Nanobody substitutions against Panagrolaimus Arp2/3 complex subunit 3

The target was actin-related protein 2/3 complex subunit 3 from Panagrolaimus, possibly a single domain of it. The site combined helices bearing aromatic, aliphatic and charged side chains with a loop from earlier in the chain.

Target sequence: MIYDKKYHSSFNDTDYPSIAQMMSLPFKNFYDVKNTNKDIIDEALGFYQQAMDADTYLIHGDADRTLIYLFLFITECCKCCLYAKDALTAWERLRLLVDEKILPIPGDVGFPFNAYYGRPKNAREKYFLRSYLMQLEQECIERFFMIVYKNTDDPREDWLSFGKQTFLGHHFKLNA

Starting binder, a 112-residue nanobody (VHH): EVQLVESGGGLVQAGGSLRLSCVASGITLENSFLAWYRQPPGNERDWVATILFRNTRYADSVKGRFTVSRDNAKNTLYLQMNSLEPEDTATYYCWDKFSDIWGQGTLVTVSS

Here is the predicted structure of the unmutated complex.
């Protein structure tokens, strides 16, 4: 069964709250050396390369929507780092991506998977969702950088090459 | 061989200041993902601060009192500790995330 090999979040069966059918999952303090439990960011980074090979993705629950968001975001990270002259330039571009760019979230015109997500019900939900996703992105770029630039003189080109691609044929679109 | 060597610990009265140093050999700290941790007596290691290039992060318990910095010419990581409290008493370690190498630690004792 080909679809049995699709990677799905272990968190789909949990009780964490959702906004726009996207689960707001806790994520670990990356620097807490005692906490070895995997979180949603670890799942996304672990599944990423296989997810980019997939032709389709069947959503099994609200945590999978958080994974899909992260796969889109990791692809943007690869794009930011593609052709960067060195690790410092790559890191500065990642910082700009999370600090200065306003990526569309579910419900925004430029979010590519609105057909498969709900929408924030009101401005308070939109604020919380954007705030959560920004924090998620901040943690993600540190772990992403750790994987791709562990050897800063020899970055993982097998990851960076995904910057030339889209996830399931889609990418973020800005409203300007 | 990668080594990290902390220094600058000692006894200080509450309200005082100390500056810890971590000198690296076998790696170039400029491009490293670096952190300070501390281990209070009889407790586990707690995260204190992180620096990656120019970006710094701090645990809530030390924010505003501690400053992490790096001198690339000396290949040295620093922790400036101000307004010290007895709860800051611990062995302080530097850590390089990429190599997963820890220093041996330097003891800071803050008396009342």
């Amino acid at each position: 069964m080909i679809y049995d090999k699709k990677y799905h979040s272990s968190f789909n069966d949990t009780d964490y709250p959702s906004i726009a059918q996207m689960m707001s999952l806790p994520f670990k303090n990356f620097y807490d050396v005692k906490n070895t439990n995997k979180d949603i960011i670890d799942e996304a980074l672990g599944f990423y390369q296989q997810a980019m090979d997939a032709d389709t993705y069947l959503i099994h629950g609200d945590a999978d929507r958080t994974l899909i968001y992260l796969f889109l975001f990791i692809t943007e990270c690869c794009k930011c780092c593609l052709y960067a002259k060195d690790a410092l330039t790559a890191w500065e571009r990642l910082r700009l991506l999370v600090d200065e760019k306003i990526l569309p979230i579910p419900g925004d015109v430029g979010f590519p998977f609105n057909a498969y997500y709900g929408r924030p019900k009101n401005a308070r939900e939109k604020y919380f969702l954007r705030s959560y996703l920004m924090q998620l992105e901040q943690e993600c770029i540190e772990r992403f950088f750790m994987i791709v630039y562990k050897n800063t003189d020899d970055p993982r080109e097998d990851w960076l090459s995904f910057g030339k691609q889209t996830f399931l044929g889609h990418h973020f679109k800005l409203n300007a | 061989e990668v080594q990290l060597v902390e220094s600058g610990g000692g006894l200080v009265q509450a309200g005082g200041s100390l500056r810890l140093s971590c000198v690296a050999s076998g790696i170039t700290l400029e491009n490293s993902f670096l952190a300070w941790y501390r281990q209070p007596p009889g407790n586990e290691r707690d995260w204190v601060a992180t620096i990656l290039f120019r970006n710094t992060r701090y645990a809530d318990s030390v924010k505003g009192r501690f400053t992490v910095s790096r001198d690339n010419a000396k290949n040295t990581l620093y922790l400036q500790m101000n307004s010290l409290e007895p709860e800051d008493t611990a062995t302080y370690y530097c850590w390089d995330k990429f190599s997963d190498i820890w220093g041996q630690g330097t003891l800071v004792t803050v008396s009342s």

Numbering runs sequentially along each chain, not by an antibody scheme. All structures and effects on binding were computed predictions, plausible at best and never measured.

In the starting model, the binder's framework lay against target loop residues Y31, V33 and K34. CDR2 reached the helical surface around target W91, E142 and F145, and CDR3 sat by target M146. This design was the first baseline, and each variant was made from the baseline of the time.

The first variant combined N31→I in CDR1 with F53→Y and R57→K in CDR2. N31 had touched target T152, F53 had rested on target A87, L88, W91 and F145, and R57 had formed salt bridges with target E139 and E142. From what the model said, the set likely diminished binding. No reliable pose emerged, so contacts could not explain the loss.

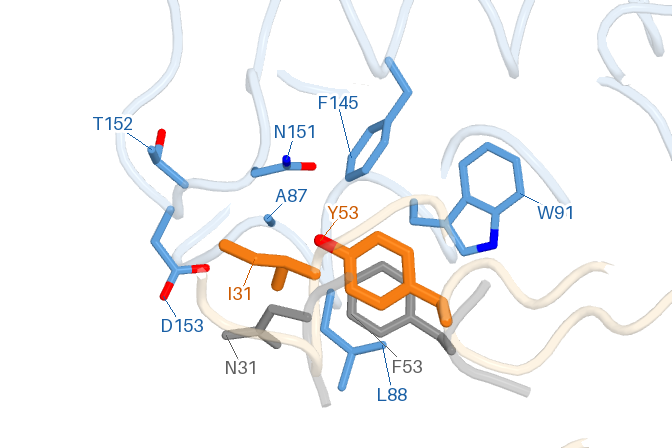
Binder F53→Y and N31→I near target W91, F145 and T152, with old side chains gray, new ones orange and target residues blue. The close-ups each come from a single predicted structure, whose polar contacts are dashed; the description keeps to bonds found in a majority of the models.

L52→D and R57→E put two acids into CDR2, where L52 had lain against target W91 and F145 and R57 had paired with the target glutamates. The predicted outcome for engagement of the target was a loss. The placement was uncertain, but negative charge plausibly suited neither an aromatic surface nor an acidic one.

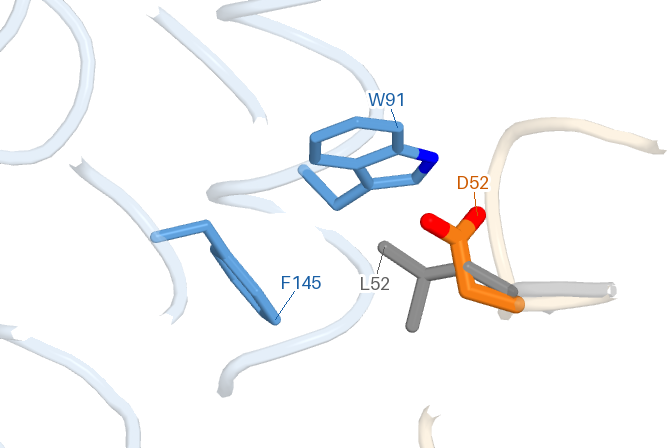
Binder L52→D, overlaid on the baseline pose, with target W91 and F145.

Next, R57→K at the salt bridges came with K97→S and F98→L in CDR3. K97 had touched target F30 and M146, and F98 had touched target F145, M146 and K150. The computed consequence for complex formation was a decline. With no dependable structure, the cost could not be assigned to any one substitution.

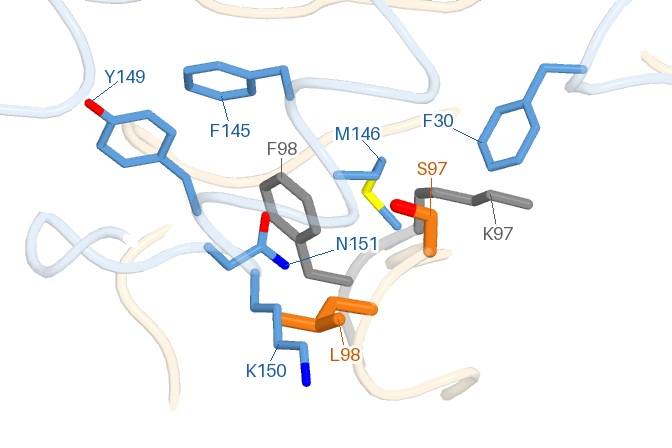
Binder F98→L and K97→S with target F30, F145, M146 and K150.

T50→P, F53→N and K97→S changed residues that had met target Y31, the patch around target W91, and target F30 and M146, respectively. In this model, they appeared to leave the binder worse at binding. The pose was unresolved, though proline may have strained the backbone and asparagine offered little hydrophobic surface.

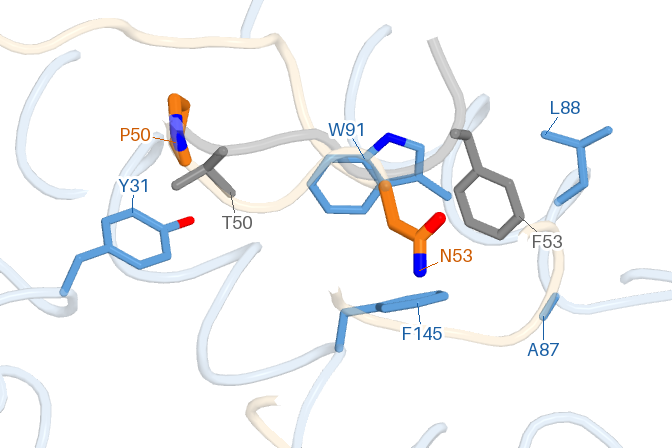
Binder F53→N and T50→P, overlaid on the baseline pose, with target Y31, L88, W91 and F145.

F53→Y was then paired with N55→S. F53 had covered the target's W91 patch, while N55 had hydrogen-bonded to that tryptophan and touched target R95. According to the model, the pair likely enhanced binding, and it became the baseline. Y53 kept target L88, W91 and F145, and S55 kept the hydrogen bond, while target A87 and R95 dropped out of contact. These small differences did not explain the gain.

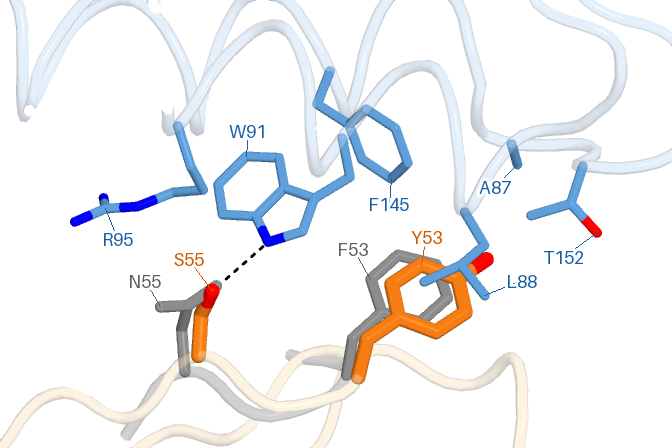
Binder F53→Y and N55→S with target A87, L88, W91, R95 and F145.

F33→W enlarged a CDR1 ring that, in this baseline, touched target Y31, E142 and M146. The predicted outcome was a large improvement in engagement, and W33 joined Y53 and S55 in the baseline. Tryptophan retained those neighbors, added target F30 and F145, and hydrogen-bonded to target Y31. The larger indole probably filled the space between the target's loop and helix better, while supplying an NH donor that phenylalanine lacks.

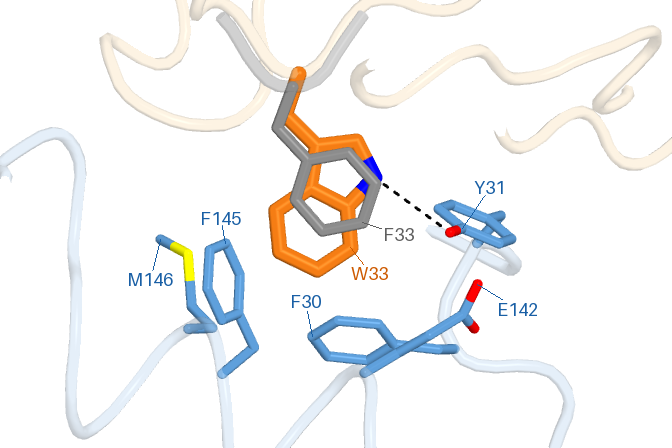
Binder F33→W with target F30, Y31, E142, F145 and M146.

The next variant combined W33→F, at that junction of loop and helix, with S55→T, where serine had bonded to target W91. The modelled consequence for complex formation was a large loss. T55 kept its bond and added target R95, but F33 touched only target Y31 and E142, with no hydrogen bond. Given the preceding variant, the smaller ring was the likelier cause.

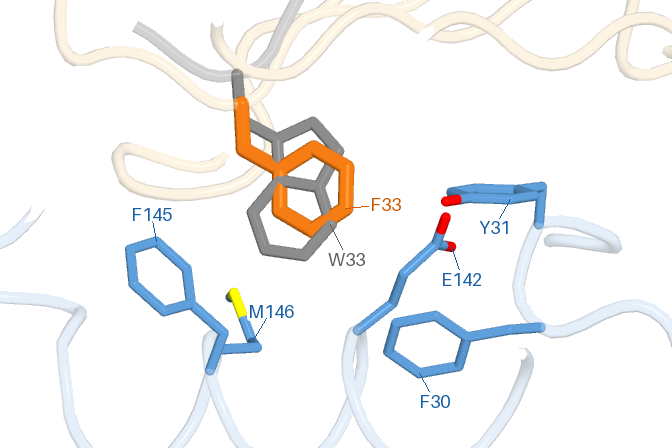
Binder W33→F with target F30, Y31, E142, F145 and M146.

N31→Y and R54→P replaced binder residues that had no persistent contact with the target. In this model, the pair appeared to leave the binder far worse at binding. No pose could be trusted. Proline may have distorted CDR2 between the contact residues Y53 and S55, although its effect was not isolated.

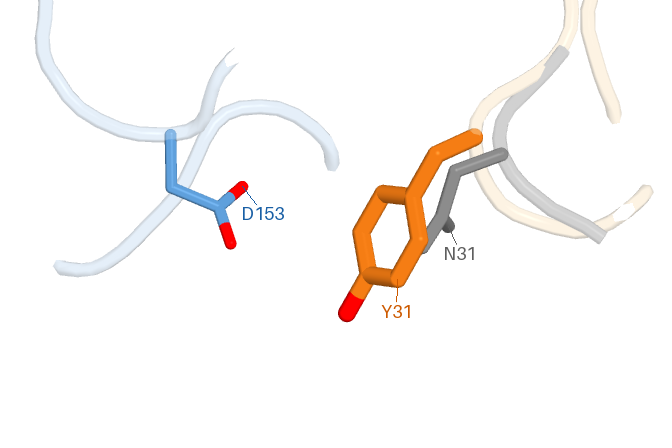
Binder N31→Y, overlaid on the baseline pose, with target D153.

F98→G removed the CDR3 side chain that had lain against target F145, M146 and K150. From what the model said, this likely diminished binding greatly. Glycine only grazed target M146 and N151. Losing the ring presumably uncovered a hydrophobic surface and may also have loosened the loop.

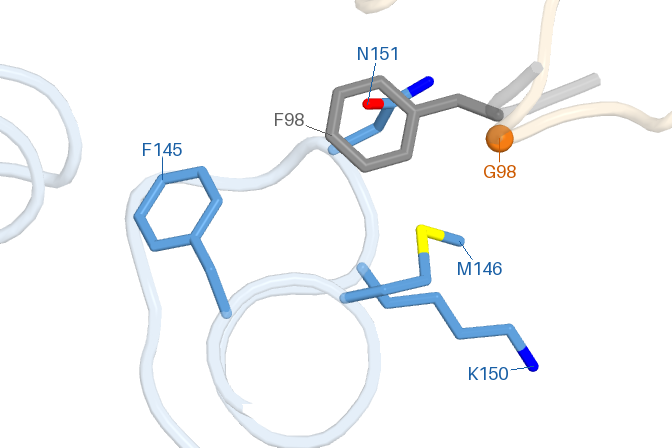
Binder F98→G with target F145, M146, K150 and N151.

L52→T, K97→N and F98→M came together. L52 had met target W91 and F145, K97 now lay on target F30 and Y31, and F98 had covered the area around target M146. The predicted outcome for engagement was a large loss. The binder could not be placed reliably, so reduced hydrophobic coverage remained only a possible reason.

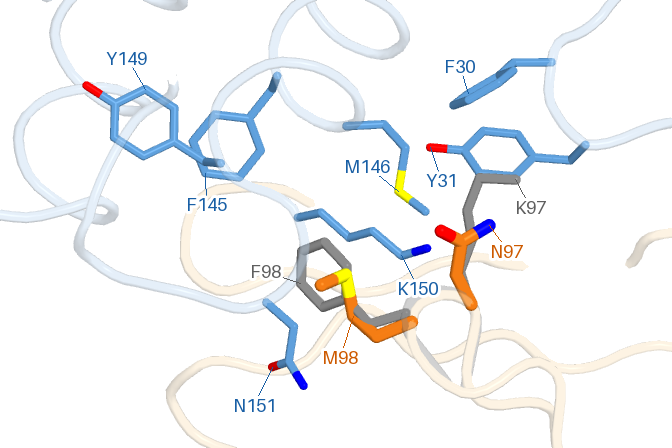
Binder F98→M and K97→N, overlaid on the baseline pose, with target F30, Y31, M146 and K150.

S55→I and R57→Q replaced the hydrogen-bond partner of target W91 and the salt-bridge partner of target E139 and E142. The computed consequence for complex formation was a steep decline. No clear pose was available, but isoleucine lacks a hydroxyl and glutamine lacks a charge, so either could have cost a polar interaction.

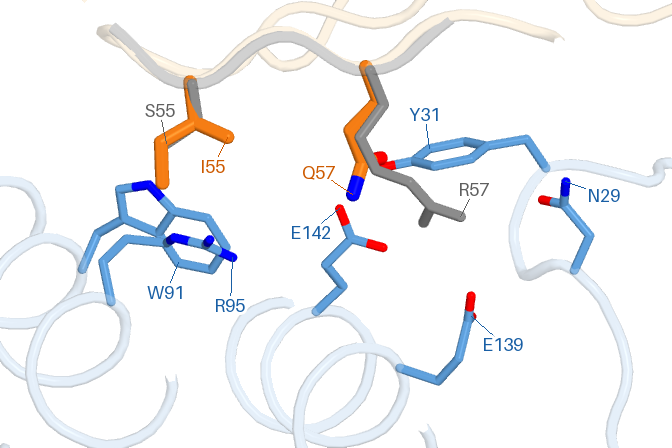
Binder S55→I and R57→Q, overlaid on the baseline pose, with target W91, E139 and E142.

F98→Q put an amide where the ring had touched target F145, M146 and K150. In this model, it appeared to leave the binder much worse at binding, with no settled pose. Together with the glycine result, this suggested that the position needed a broad nonpolar surface, which a flexible polar side chain could not supply.

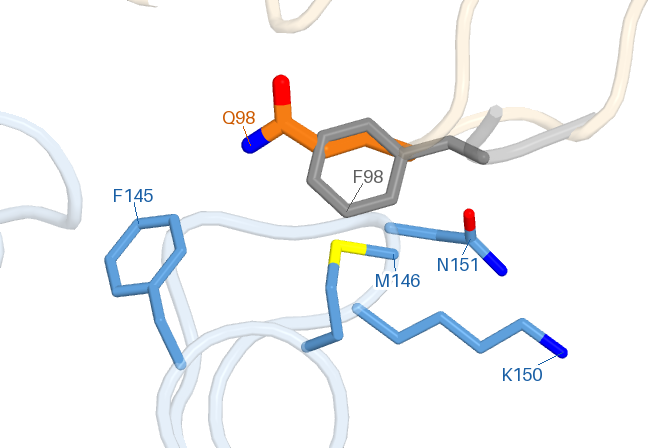
Binder F98→Q with target F145, M146, K150 and N151.

Y53→L exchanged an aromatic side chain for an aliphatic one. In the current baseline, Y53 touched target A87, L88, W91 and F145. The model indicated that binding likely fell sharply, and it gave no trustworthy placement. Hydrophobicity alone seemed insufficient, perhaps because leucine lacked the reach and flat face of a ring.

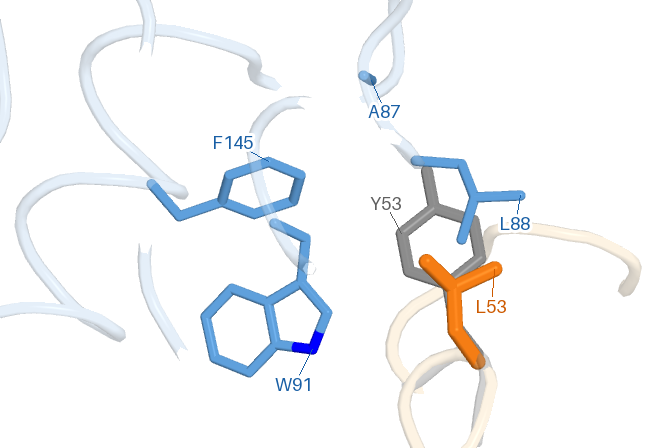
Binder Y53→L, overlaid on the baseline pose, with target A87, L88, W91 and F145.

W33→F was next combined with R57→K. W33 had spanned the target's loop and helix, and R57 had touched target Y31 while pairing with E139 and E142. The predicted outcome for engagement was a large loss. F33 kept only target E142 and M146, and K57 lost the bridge to target E139. Binder W102 gained target V33, while binder W47 lost target N29. The smaller ring probably hurt, and lysine's shorter reach may have added to the cost.

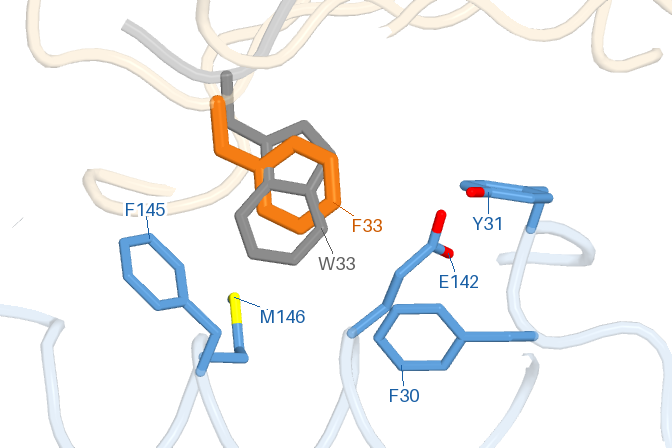
Binder W33→F beside target F30, Y31, E142, F145 and M146.

T50→P and L52→M altered the CDR2 residues resting on target Y31 and on target W91 and F145, respectively. The modelled consequence for complex formation was a large drop. Both new residues kept those partners, but binder W33 lost target F145. The substitutions may have disturbed the packing around the tryptophan, though the contacts hardly explained so large an effect.

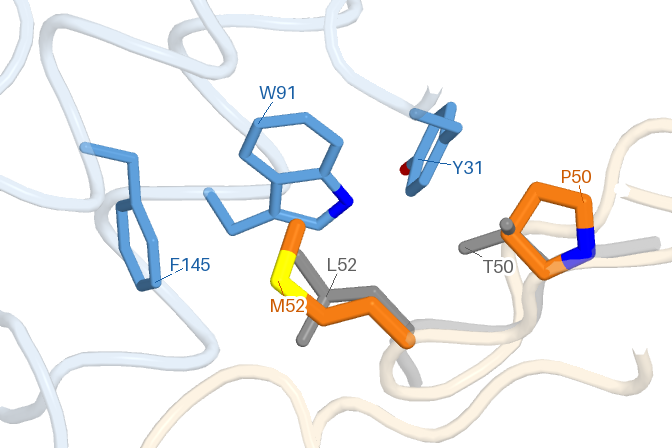
Binder L52→M and T50→P with target Y31, W91 and F145.

Another variant carried T50→F, R54→L and F98→Q. T50 had touched target Y31, R54 had no regular partner, and F98 had lain on target F145, M146 and K150. In this model, the binder appeared far worse at binding, and its pose was uncertain. F98→Q had been very costly alone, so little could be learned about the other two.

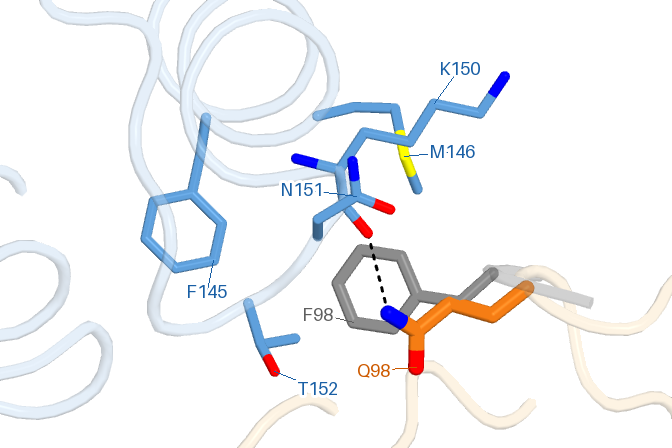
Binder F98→Q with target F145, M146, K150 and T152.

N31→L, R54→K and K97→T followed. Of the old residues, only K97 had made consistent contact, with target F30 and Y31. By the model's account, the set likely weakened binding greatly. The binder shifted, L31 met target F128, and neither K54 nor T97 held a lasting contact. Threonine may have been too short to reach the target loop, or leucine may have favored another placement.

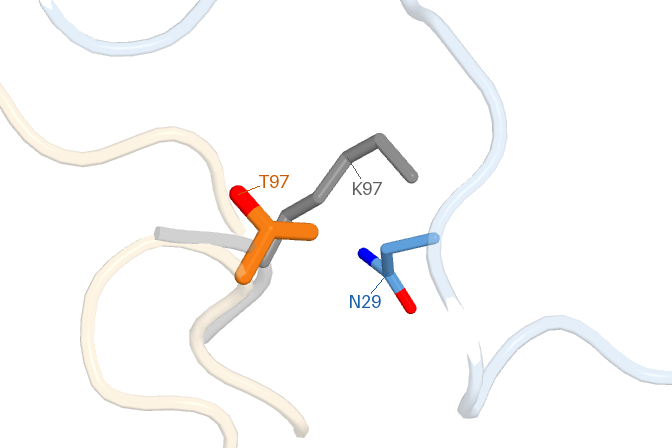
Binder K97→T with target N29, the baseline binder overlaid on the variant's pose.

N31→Y, T50→S and K97→M were made together. Binder N31 had no stable partner, T50 had touched target Y31, and K97 had touched target F30 and Y31. The predicted outcome for engagement was an improvement, and all three were kept. The binder's new tyrosine made no persistent contact, S50 added a hydrogen bond to target Y31, and M97 reached target M146 as well as F30 and Y31. Methionine probably suited this nonpolar spot by offering length without charge, but no substitution could be credited separately.

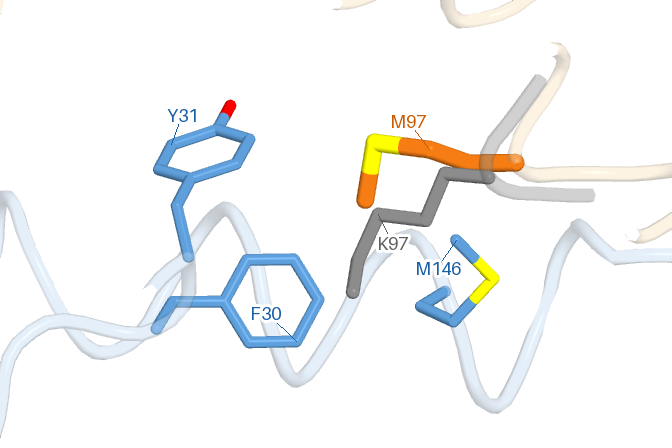
Binder K97→M with target F30, Y31 and M146.

That variant was the best overall, with a confidently modelled interface and far better predicted binding than the start. It carried N31→Y, F33→W, T50→S, F53→Y, N55→S and K97→M.

Final sequence: EVQLVESGGGLVQAGGSLRLSCVASGITLEYSWLAWYRQPPGNERDWVASILYRSTRYADSVKGRFTVSRDNAKNTLYLQMNSLEPEDTATYYCWDMFSDIWGQGTLVTVSS

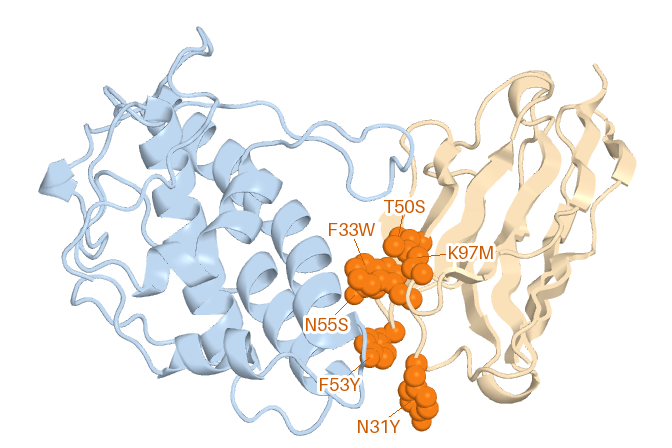
The final complex, with the target pale blue, the binder pale orange and side chains that differ from the start as orange spheres.

The predictions favored a binder that joined the target's F30 and Y31 loop to its helical surface with large rings. The clearest evidence came from single substitutions: tryptophan at binder position 33 between loop and helix, an aromatic residue at 53 against target W91 and F145, and phenylalanine at 98 against target M146 and K150.

Combined substitutions gave weaker support for binder leucine at 52, arginine at 57 facing target E139 and E142, small hydrogen-bonding serines at 50 and 55, and methionine at 97. Binder Y37, E44, D46, W47 and W95 also held the target loop in the final model, including a salt bridge from D46 to target K34, but were never varied. No clear preference emerged at binder position 31.

The predictions disfavored shrinking or removing the rings at binder positions 33, 53 and 98. Less conclusively, they also argued against acids at 52 and 57, any tested replacement of R57, proline at 50 or 54, and short polar side chains at 97.